The target is a putative bacterial transcriptional regulator of the Crp/Fnr family.

Target sequence: MTGVLDLKTTFPFISILGIDLRKEFEEACTLQSIKQGTQLTDSGASCRFMTFVLAGRIKIFKLSHEGREITLFRVTSGECCIMSAACILSGKPFPAIAVAEEPITAITLPGGFFADFFSRSLVLQQYVMGMFADRFEAMSMLLEEVAFNRMDNRLAKFLLQKHHQGKLTTTHEAIALEMGTAREVVSRLLNDFQKKGYVQLSRGELFIKSFEALSQLSEN

Starting nanobody binder, numbered sequentially along its chain: QVQLVESGGGSVQAGGSLRLSCAASGSSRPFDVMGWYRQAPGKQRELVAAIDSDGDPDYADFVKGRFTISRDNAKNTVYLQMNSLKPEDTAVYYCKAILIPRGGGGRGEDYWGQGTQVTVSS

Modelled complex:
């Protein structure tokens, strides 16, 4: 273990490993300083070392076909790189790019050591699984947001195509069937449209209140 | 309702000593990590020393050999004995305590004191 370490305060789980495992863990750690802009993944790096961030911020992102960045999440102080964990533990690398957005102070463990230690420590298992759970929750919420926005475009198009003089006589279930989605999704979207002033909902009827708003939404 | 109350700060001549105390309340068990941070005017808050419930300490390089951290788990209190004080040690010293919830993912809950002033004169 290197000298100046904020280890216990940054990674409190280390304090509950138990004395023998804590000593073993600390002896395997290597302190690293990483310059801003450094790409932390090369063709094998994430599978060879497990990284825990003491200070700084790592951006995990993918490139679109057009070369634009799509940020998935960030790794900051007190967190570990779940891409490295996934690669080391499962053998399947996560297809994303990791870059230091700031100067990074981190500790690293050899991948083989991490995998072996992980199998022996419930504390480390719970810590790592907590990181995965946090990321899974964040990605799940993002996916719902993306799906909801795409469905609102489709609903706007449907309303513009099917109305008669600004009116539709239909049910939320009938719309959902036509769109290939759940009634609850359509109901939620229509209520949101009403709240925004795009439509007005009545028993078995829907009135378009803003054609401009629906047209703009349908073009996204 | 965790509360941390620091005491023992004050003014001292260079070469002198001070002993800081931080009494913690509102937890049914000892905190997993306790420690001291300091912040001088215009500078970033920095770790001085930390100690876990087993009494295992860690020190920043700048205080090595001059300061000693200790704790009394029965009183839920952490101490910082500061010897051979230098004007550069002038700062507000903050107590920090970390509690890891039972069954949690090893993620700690951080608690901070209000700070106590330490002033070291030439």
């Amino acid at each position: 273990m290197t000298g100046v370490l904020d280890l216990k305060t940054t990674f409190p789980f280390i304090s509950i490993l138990g004395i023998d495992l804590r000593k073993e863990f600390e002896e395997a750690c290597t302190l690293q300083s990483i310059k801003q802009g450094t790409q932390l993944t090369d063709s094998g790096a994430s599978c060879r070392f497990m990284t825990f961030v003491l200070a700084g911020r790592i951006k995990i992102f993918k490139l679109s076909h057009e070369g634009r960045e799509i940020t998935l999440f960030r790794v900051t102080s007190g967190e570990c790189c779940i891409m490295s964990a996934a690669c080391i533990l499962s053998g399947k690398p996560f297809p994303a790019i990791a870059v230091a957005e700031e100067p990074i102070t981190a500790i690293t463990l050899p991948g083989g050591f991490f995998a072996d230690f992980f199998s022996r420590s419930l504390v480390l298992q719970q810590y790592v699984m907590g990181m995965f759970a946090d990321r899974f929750e964040a990605m799940s919420m993002l996916l719902e947001e993306v799906a909801f926005n795409r469905m609102d475009n489709r609903l706007a198009k449907f309303l513009l195509q099917k109305h008669h003089q600004g009116k539709l006589t239909t049910t939320h279930e009938a719309i959902a069937l036509e769109m290939g989605t759940a009634r609850e999704v359509v109901s939620r979207l229509l209520n949101d449209f009403q709240k925004k002033g795009y439509v007005q909902l009545s028993r078995g009827e829907l009135f378009i209140k803003s054609f401009e708003a629906l047209s703009q939404l349908s073009e996204n | 309702q965790v509360q941390l109350v620091e005491s023992g700060g004050g003014s001292v001549q260079a070469g002198g000593s001070l002993r800081l105390s931080c009494a913690a309340s509102g937890s049914s068990r000892p905190f997993d990590v306790m420690g001291w941070y300091r912040q001088a005017p215009g500078k970033q808050r920095e770790l001085v020393a930390a100690i876990d419930s087993d009494g295992d300490p860690d020190y920043a390089d700048f205080v090595k050999g001059r300061f000693t951290i200790s704790r009394d788990n029965a009183k839920n209190t952490v101490y910082l004995q500061m010897n051979s004080l230098k004007p550069e040690d002038t700062a507000v010293y903050y107590c920090k305590a970390i509690l890891i919830p039972r069954g949690g993912g090893g993620r700690g809950e951080d608690y901070w004191g209000q700070g106590t002033q330490v002033t070291v004169s030439s």

All structures here are computed, and every effect on binding is judged from those models rather than measured.

## Design 1: positions 100 and 104

The binder's Ile100, in CDR3, rests against target Pro12 and Ile16, while its Gly104 grazes target Gln126. Which is predicted to bind more tightly, a design changing isoleucine 100 to tryptophan and glycine 104 to leucine, or the parent sequence, meaning the best so far?

The parent sequence is. The design has no reliable modelled placement, so its contacts are unknown. Either larger side chain may crowd the interface.

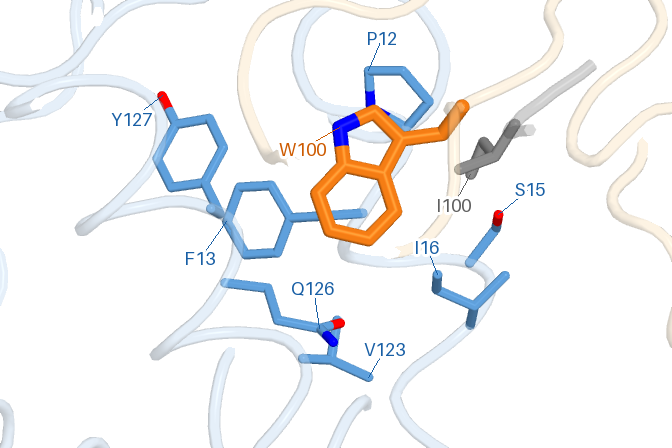
Isoleucine 100 to tryptophan near target Pro12, Phe13 and Ile16, with the old side chain gray, the new one orange and target residues blue. The close-ups each come from a single predicted structure, whose polar contacts are dashed; the discussion ignores those that don't recur across predictions.

## Design 2: positions 105 and 107

In CDR3, Gly105 brushes target Gln126 and Tyr127, and Arg107 lies against target Met131 and forms a salt bridge with Asp134. Does changing glycine 105 to glutamine and arginine 107 to valine hurt predicted binding?

Yes, it does. The binder docks differently, with Gln105 hydrogen-bonding to target Lys162 and Val107 leaning on that same lysine. Losing arginine's charge may loosen the original arrangement, though the glutamine could also contribute.

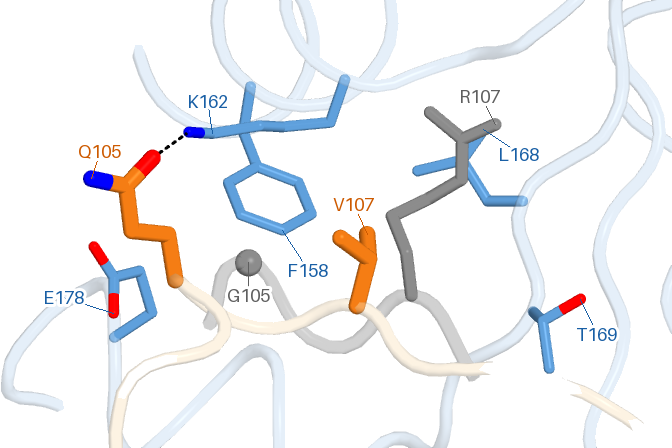
Arginine 107 to valine and glycine 105 to glutamine near target Phe158, Lys162 and Leu168, with the old binder laid onto the new pose.

## Design 3: positions 52 and 104

Is it favourable to change aspartate 52 to glutamate and glycine 104 to proline, when Asp52 in CDR2 pairs with target Arg22 and Gly104 skims target Gln126?

No, it is predicted to be highly unfavourable, and no dependable pose emerges. Glutamate keeps the charge but reaches farther, and proline restricts the backbone. Either could upset the fit.

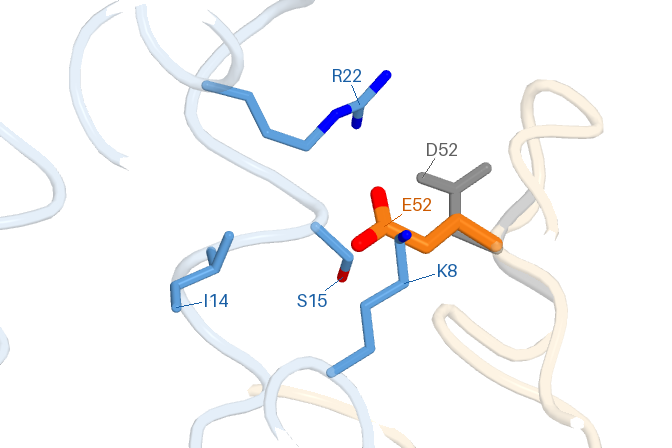
Aspartate 52 to glutamate, overlaid on the parent's pose, near target Lys8, Ser15 and Arg22.

## Design 4: positions 32 and 107

Asp32 in CDR1 sits against target Ile16, and Arg107 engages target Met131 and Asp134. How does a design changing aspartate 32 to isoleucine and arginine 107 to glutamine compare with the parent sequence?

The parent sequence is predicted to bind far more tightly. The design's position is uncertain. Neutral glutamine cannot form the salt bridge to Asp134, a plausible cost, but the isoleucine's effect cannot be separated from it.

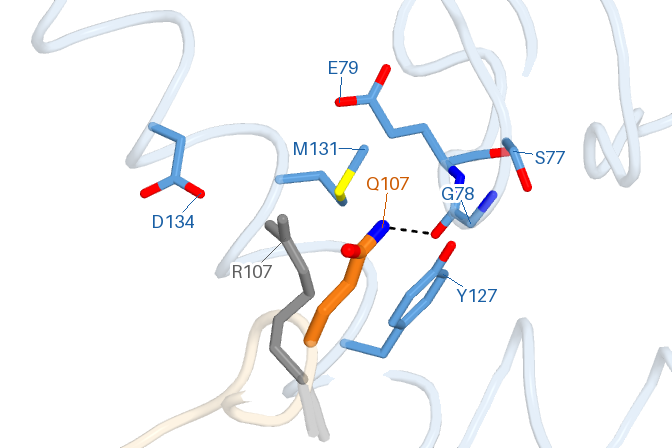
Arginine 107 to glutamine near target Glu79, Met131 and Asp134.

## Design 5: positions 98 and 105

Ile98 in CDR3 nestles against target Thr9 and Pro12, while Gly105 lightly meets target Gln126 and Tyr127. Does binding suffer on changing isoleucine 98 to serine and glycine 105 to asparagine?

Yes, predicted binding falls sharply, with no trustworthy pose. Small, polar serine probably cannot supply isoleucine's hydrophobic contact, and the asparagine may add to the loss.

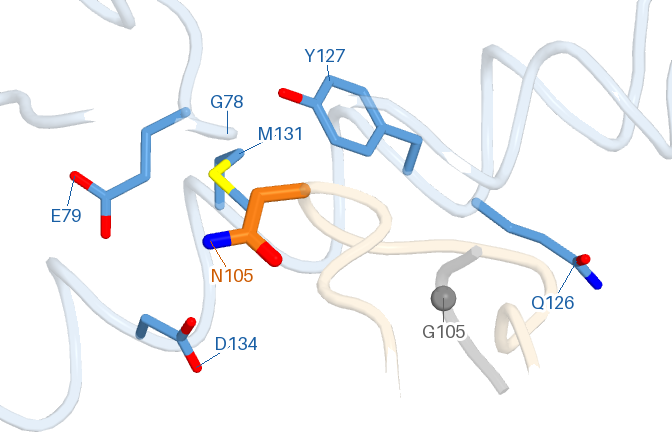
Glycine 105 to asparagine, overlaid on the parent's pose, near target Gln126, Tyr127 and Met131.

## Design 6: positions 100 and 104

Would changing isoleucine 100 to phenylalanine and glycine 104 to asparagine be favourable, given Ile100's contact with target Pro12 and Ile16 and Gly104's faint touch on Gln126?

No, the prediction is strongly unfavourable, and the binder finds no clear placement. An aromatic ring may fit poorly at 100, or the loop may need glycine's flexibility at 104.

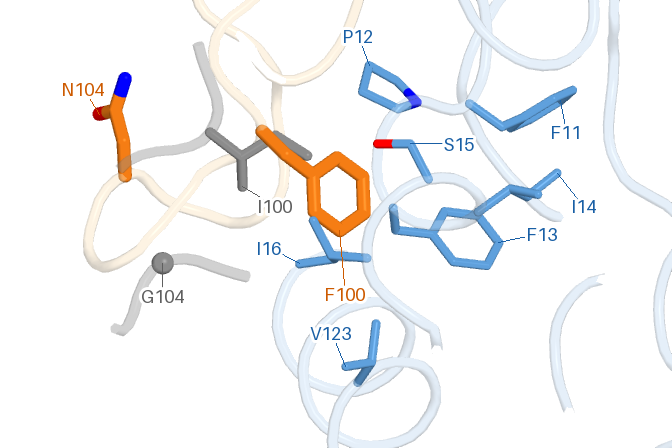
Isoleucine 100 to phenylalanine and glycine 104 to asparagine, overlaid on the parent's pose, near target Pro12, Phe13 and Ile16.

## Design 7: position 32

The binder's Asp32 lies against target Ile16. Which should bind more tightly, the parent sequence or a design changing only aspartate 32 to asparagine?

The design is predicted to, and it becomes the parent sequence. Asn32 only grazes target Ser15 and Ile16, so contacts do not explain the gain. Removing a charge beside hydrophobic Ile16, while keeping a similar shape, may help.

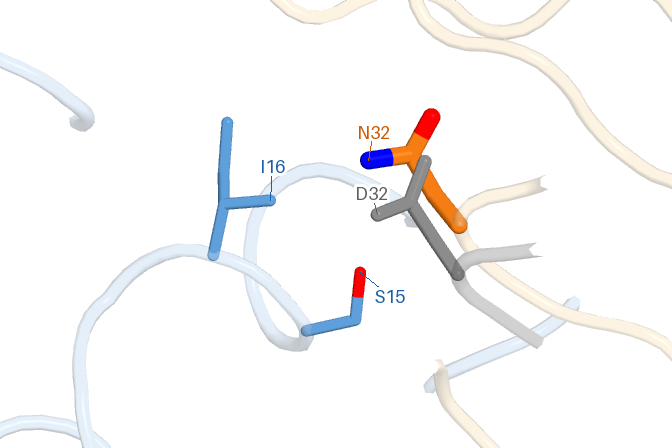
Aspartate 32 to asparagine beside target Ser15 and Ile16.

## Design 8: positions 56 and 100

Asp56 in CDR2 forms salt bridges with target Lys8 and Arg22, plus a backbone hydrogen bond to Lys8. Ile100 covers target Pro12 and Ile16. Is binding hurt by changing aspartate 56 to tryptophan and isoleucine 100 to valine?

Yes, it is predicted to weaken. Trp56 keeps the backbone bond and meets target Ile19 but has no salt bridges, and the shorter Val100 retains only Pro12. Elsewhere, binder Leu47 gains contact with target Thr9, and binder Arg107 touches Glu79 but loses its salt bridge to Asp134. The new packing apparently does not repay these losses.

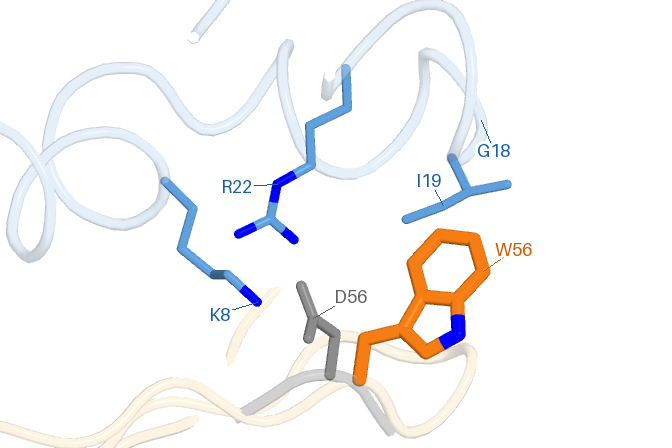
Aspartate 56 to tryptophan near target Lys8, Ile19 and Arg22.

## Design 9: positions 52 and 56

The binder's Asp52 and Asp56 both pair with target Lys8 and Arg22. Is changing aspartate 52 to asparagine and aspartate 56 to serine a favourable move?

No, it is computed to be very unfavourable, leaving no credible pose. Both replacements are polar but neutral, which suggests that this positive patch needs opposing charge.

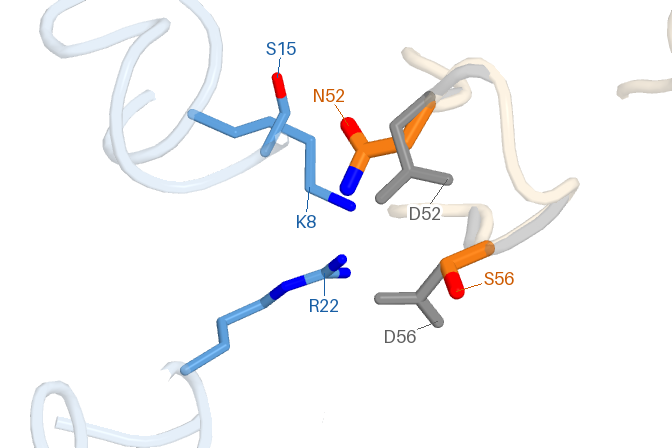
Aspartate 52 to asparagine and aspartate 56 to serine, overlaid on the parent's pose, near target Lys8, Ser15 and Arg22.

## Design 10: positions 33 and 52

Val33 in CDR1 brushes target Lys8, Thr9 and Ser15, and Asp52 bridges to Lys8 and Arg22. Between the parent sequence and a design changing valine 33 to threonine and aspartate 52 to tyrosine, which binds more tightly?

The parent sequence is predicted to, by a wide margin. The design cannot be placed reliably. Threonine resembles valine in shape, so the bulky, uncharged tyrosine is the likelier cause, though neither is tested alone.

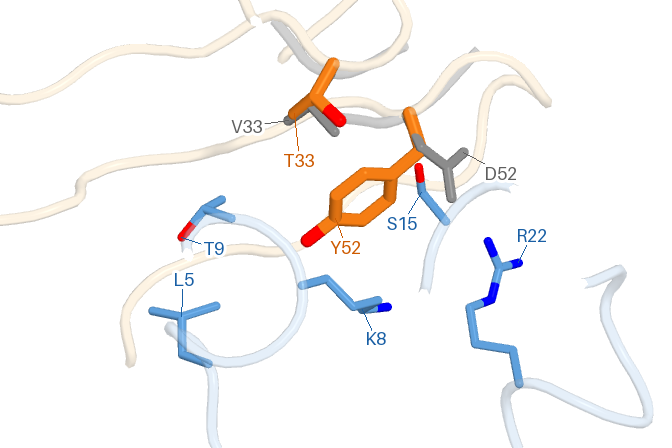
Aspartate 52 to tyrosine and valine 33 to threonine near target Lys8, Thr9 and Arg22.

## Design 11: positions 33 and 50

Val33 skims target Lys8, Thr9 and Ser15, and Ala50 in CDR2 just reaches Thr9. Does changing valine 33 to glutamine and alanine 50 to serine harm binding?

Yes, the predicted loss is large, and the pose is unresolved. Such light contacts explain little, but polar groups here may become buried without hydrogen-bond partners.

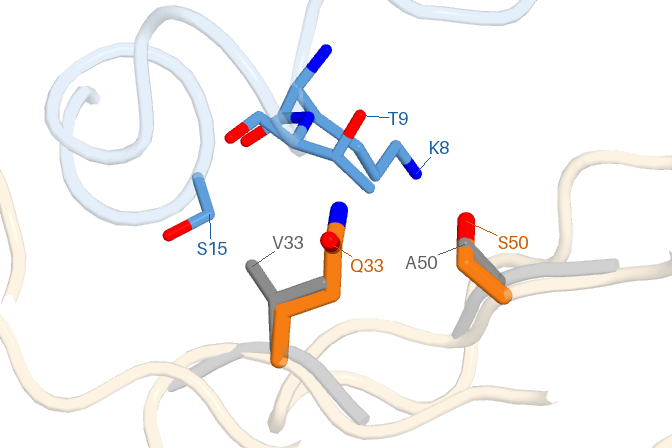
Valine 33 to glutamine and alanine 50 to serine, overlaid on the parent's pose, near target Lys8, Thr9 and Ser15.

## Design 12: positions 57 and 106

Pro57 in CDR2 has no consistent target contact, and Gly106 in CDR3 grazes target Pro12 and Phe13. Is it favourable to change proline 57 to alanine and glycine 106 to leucine?

Yes, the prediction is favourable, and both replacements enter the parent sequence. Leu106 settles among target Phe13, Ile16, Val123, Gln126 and Tyr127, while Ala57 brushes Lys8. Binder Tyr37 gains a hydrogen bond to target Thr9, Leu47 meets Thr9, and Asp58 meets Leu5. Leucine probably fills a largely hydrophobic hollow that glycine leaves empty, although the alanine may also help.

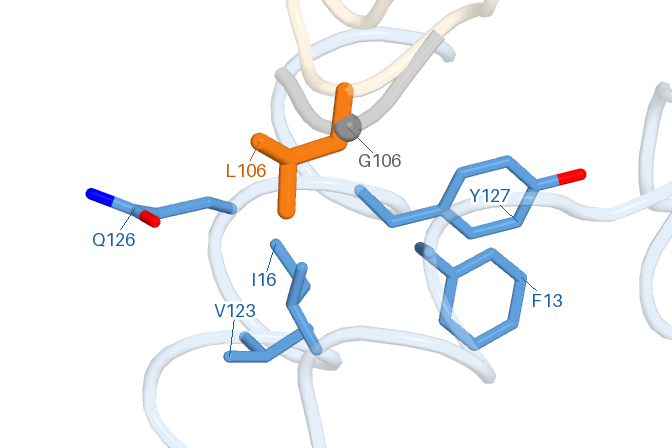
Glycine 106 to leucine among target Phe13, Ile16, Val123, Gln126 and Tyr127.

## Design 13: positions 50 and 105

Ala50 now rests on target Lys8, and Gly105 skims target Gln126 and Tyr127. Which binds more tightly, a design changing alanine 50 to valine and glycine 105 to alanine, or the parent sequence?

The design is predicted to, so both replacements carry forward. Ala105 lies against target Gly130, and Val50 lightly touches Leu5 and Thr9. Binder Asp52 gains packing against target Lys8, while Tyr37 and Leu47 lose their hold on Thr9. Small nonpolar additions may suit these spots better than the polar ones tried earlier, but the credit cannot be divided.

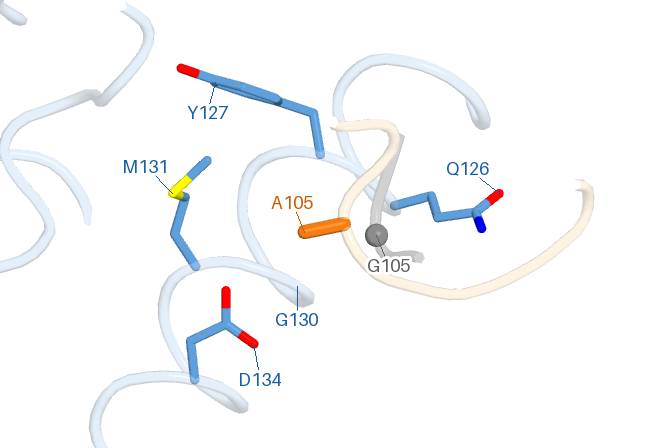
Glycine 105 to alanine near target Gln126, Tyr127 and Gly130.

## Design 14: positions 52 and 98

Asp52 leans on target Lys8, and Ile98 on target Thr9 and Pro12. Does changing aspartate 52 to tyrosine and isoleucine 98 to tyrosine hurt binding?

Yes, severely in the prediction, with no convincing pose. Either ring may be too large for its space, and position 52 also loses its charge.

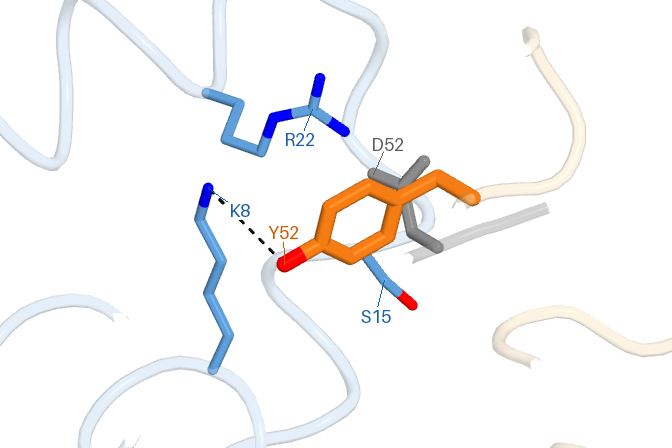
Aspartate 52 to tyrosine near target Lys8, Ser15 and Arg22.

## Design 15: position 108

Gly108 in CDR3 makes only slight contact with target Pro12. Is changing glycine 108 to valine favourable?

No, it is predicted to be highly unfavourable. Val108 does press against Pro12, but binder Ala105 loses target Gly130, Leu106 loses Phe13, and Arg107 loses a salt bridge to Glu79. The branched side chain probably shifts the loop, costing more than it adds.

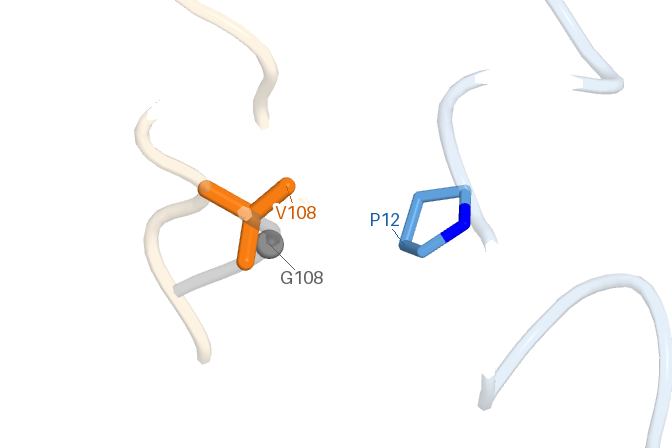
Glycine 108 to valine beside target Pro12.

## Design 16: position 98

The binder's Ile98 packs against target Thr9 and Pro12. If the only replacement is isoleucine 98 to histidine, which binds more tightly, the design or the parent sequence?

The parent sequence is predicted to, by far. His98 keeps Pro12 but not Thr9, which binder Leu47 now touches. Binder Ala105, Leu106 and Arg107 again lose their contacts with target Gly130, Phe13 and Glu79, respectively. Isoleucine's shape and hydrophobicity seem to position the rest of CDR3, consistent with the serine and tyrosine designs.

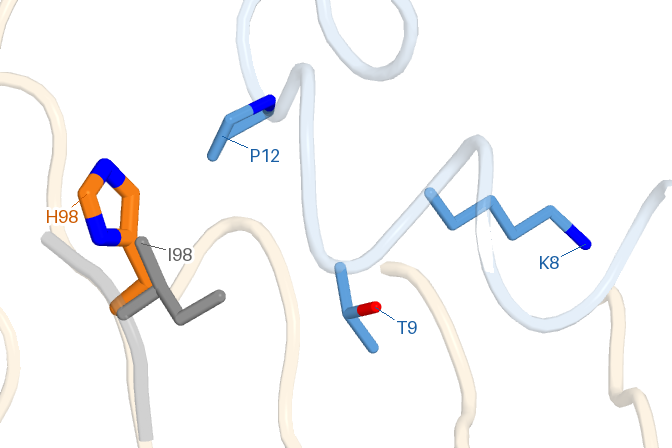
Isoleucine 98 to histidine near target Lys8, Thr9 and Pro12.

## What does this target want from a binder?

Design 13 is the best overall, with a confidently modelled interface and far better predicted binding than the start. It carries aspartate 32 to asparagine, alanine 50 to valine, proline 57 to alanine, glycine 105 to alanine and glycine 106 to leucine.

Final sequence: QVQLVESGGGSVQAGGSLRLSCAASGSSRPFNVMGWYRQAPGKQRELVAVIDSDGDADYADFVKGRFTISRDNAKNTVYLQMNSLKPEDTAVYYCKAILIPRGGALRGEDYWGQGTQVTVSS

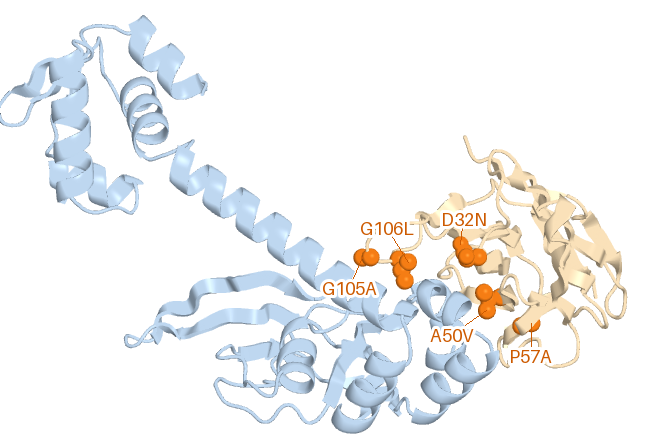
The final complex, with the target pale blue, the binder pale orange and side chains that differ from the start as orange spheres.

The predictions favor aliphatic side chains in CDR3: Ile98 and Ile100 over target Thr9, Pro12 and Ile16, Leu106 against Phe13, Val123 and Tyr127, and a small Ala105 against Gly130. Framework Leu47 adds contact with target Leu5.

They also favor complementary charges. Binder Asp56 pairs with target Lys8 and Arg22, Asp58 pairs with Lys8, and Asp52 packs against Lys8. Binder Arg107 lies on target Met131 and pairs with Glu79 and Asp134, despite the like charge of nearby Arg135. At binder position 32, neutral asparagine is preferred to aspartate.

The models argue for keeping glycine at 108 and at 104, whose backbone hydrogen-bonds to target Gln126. They disfavor rings at 52, 98 and 100, polar replacements at 33, 50, 98 and 105, and loss of charge at 52, 56 or 107. Only the replacements at 32, 98 and 108 include tests made alone, so the other preferences are less certain.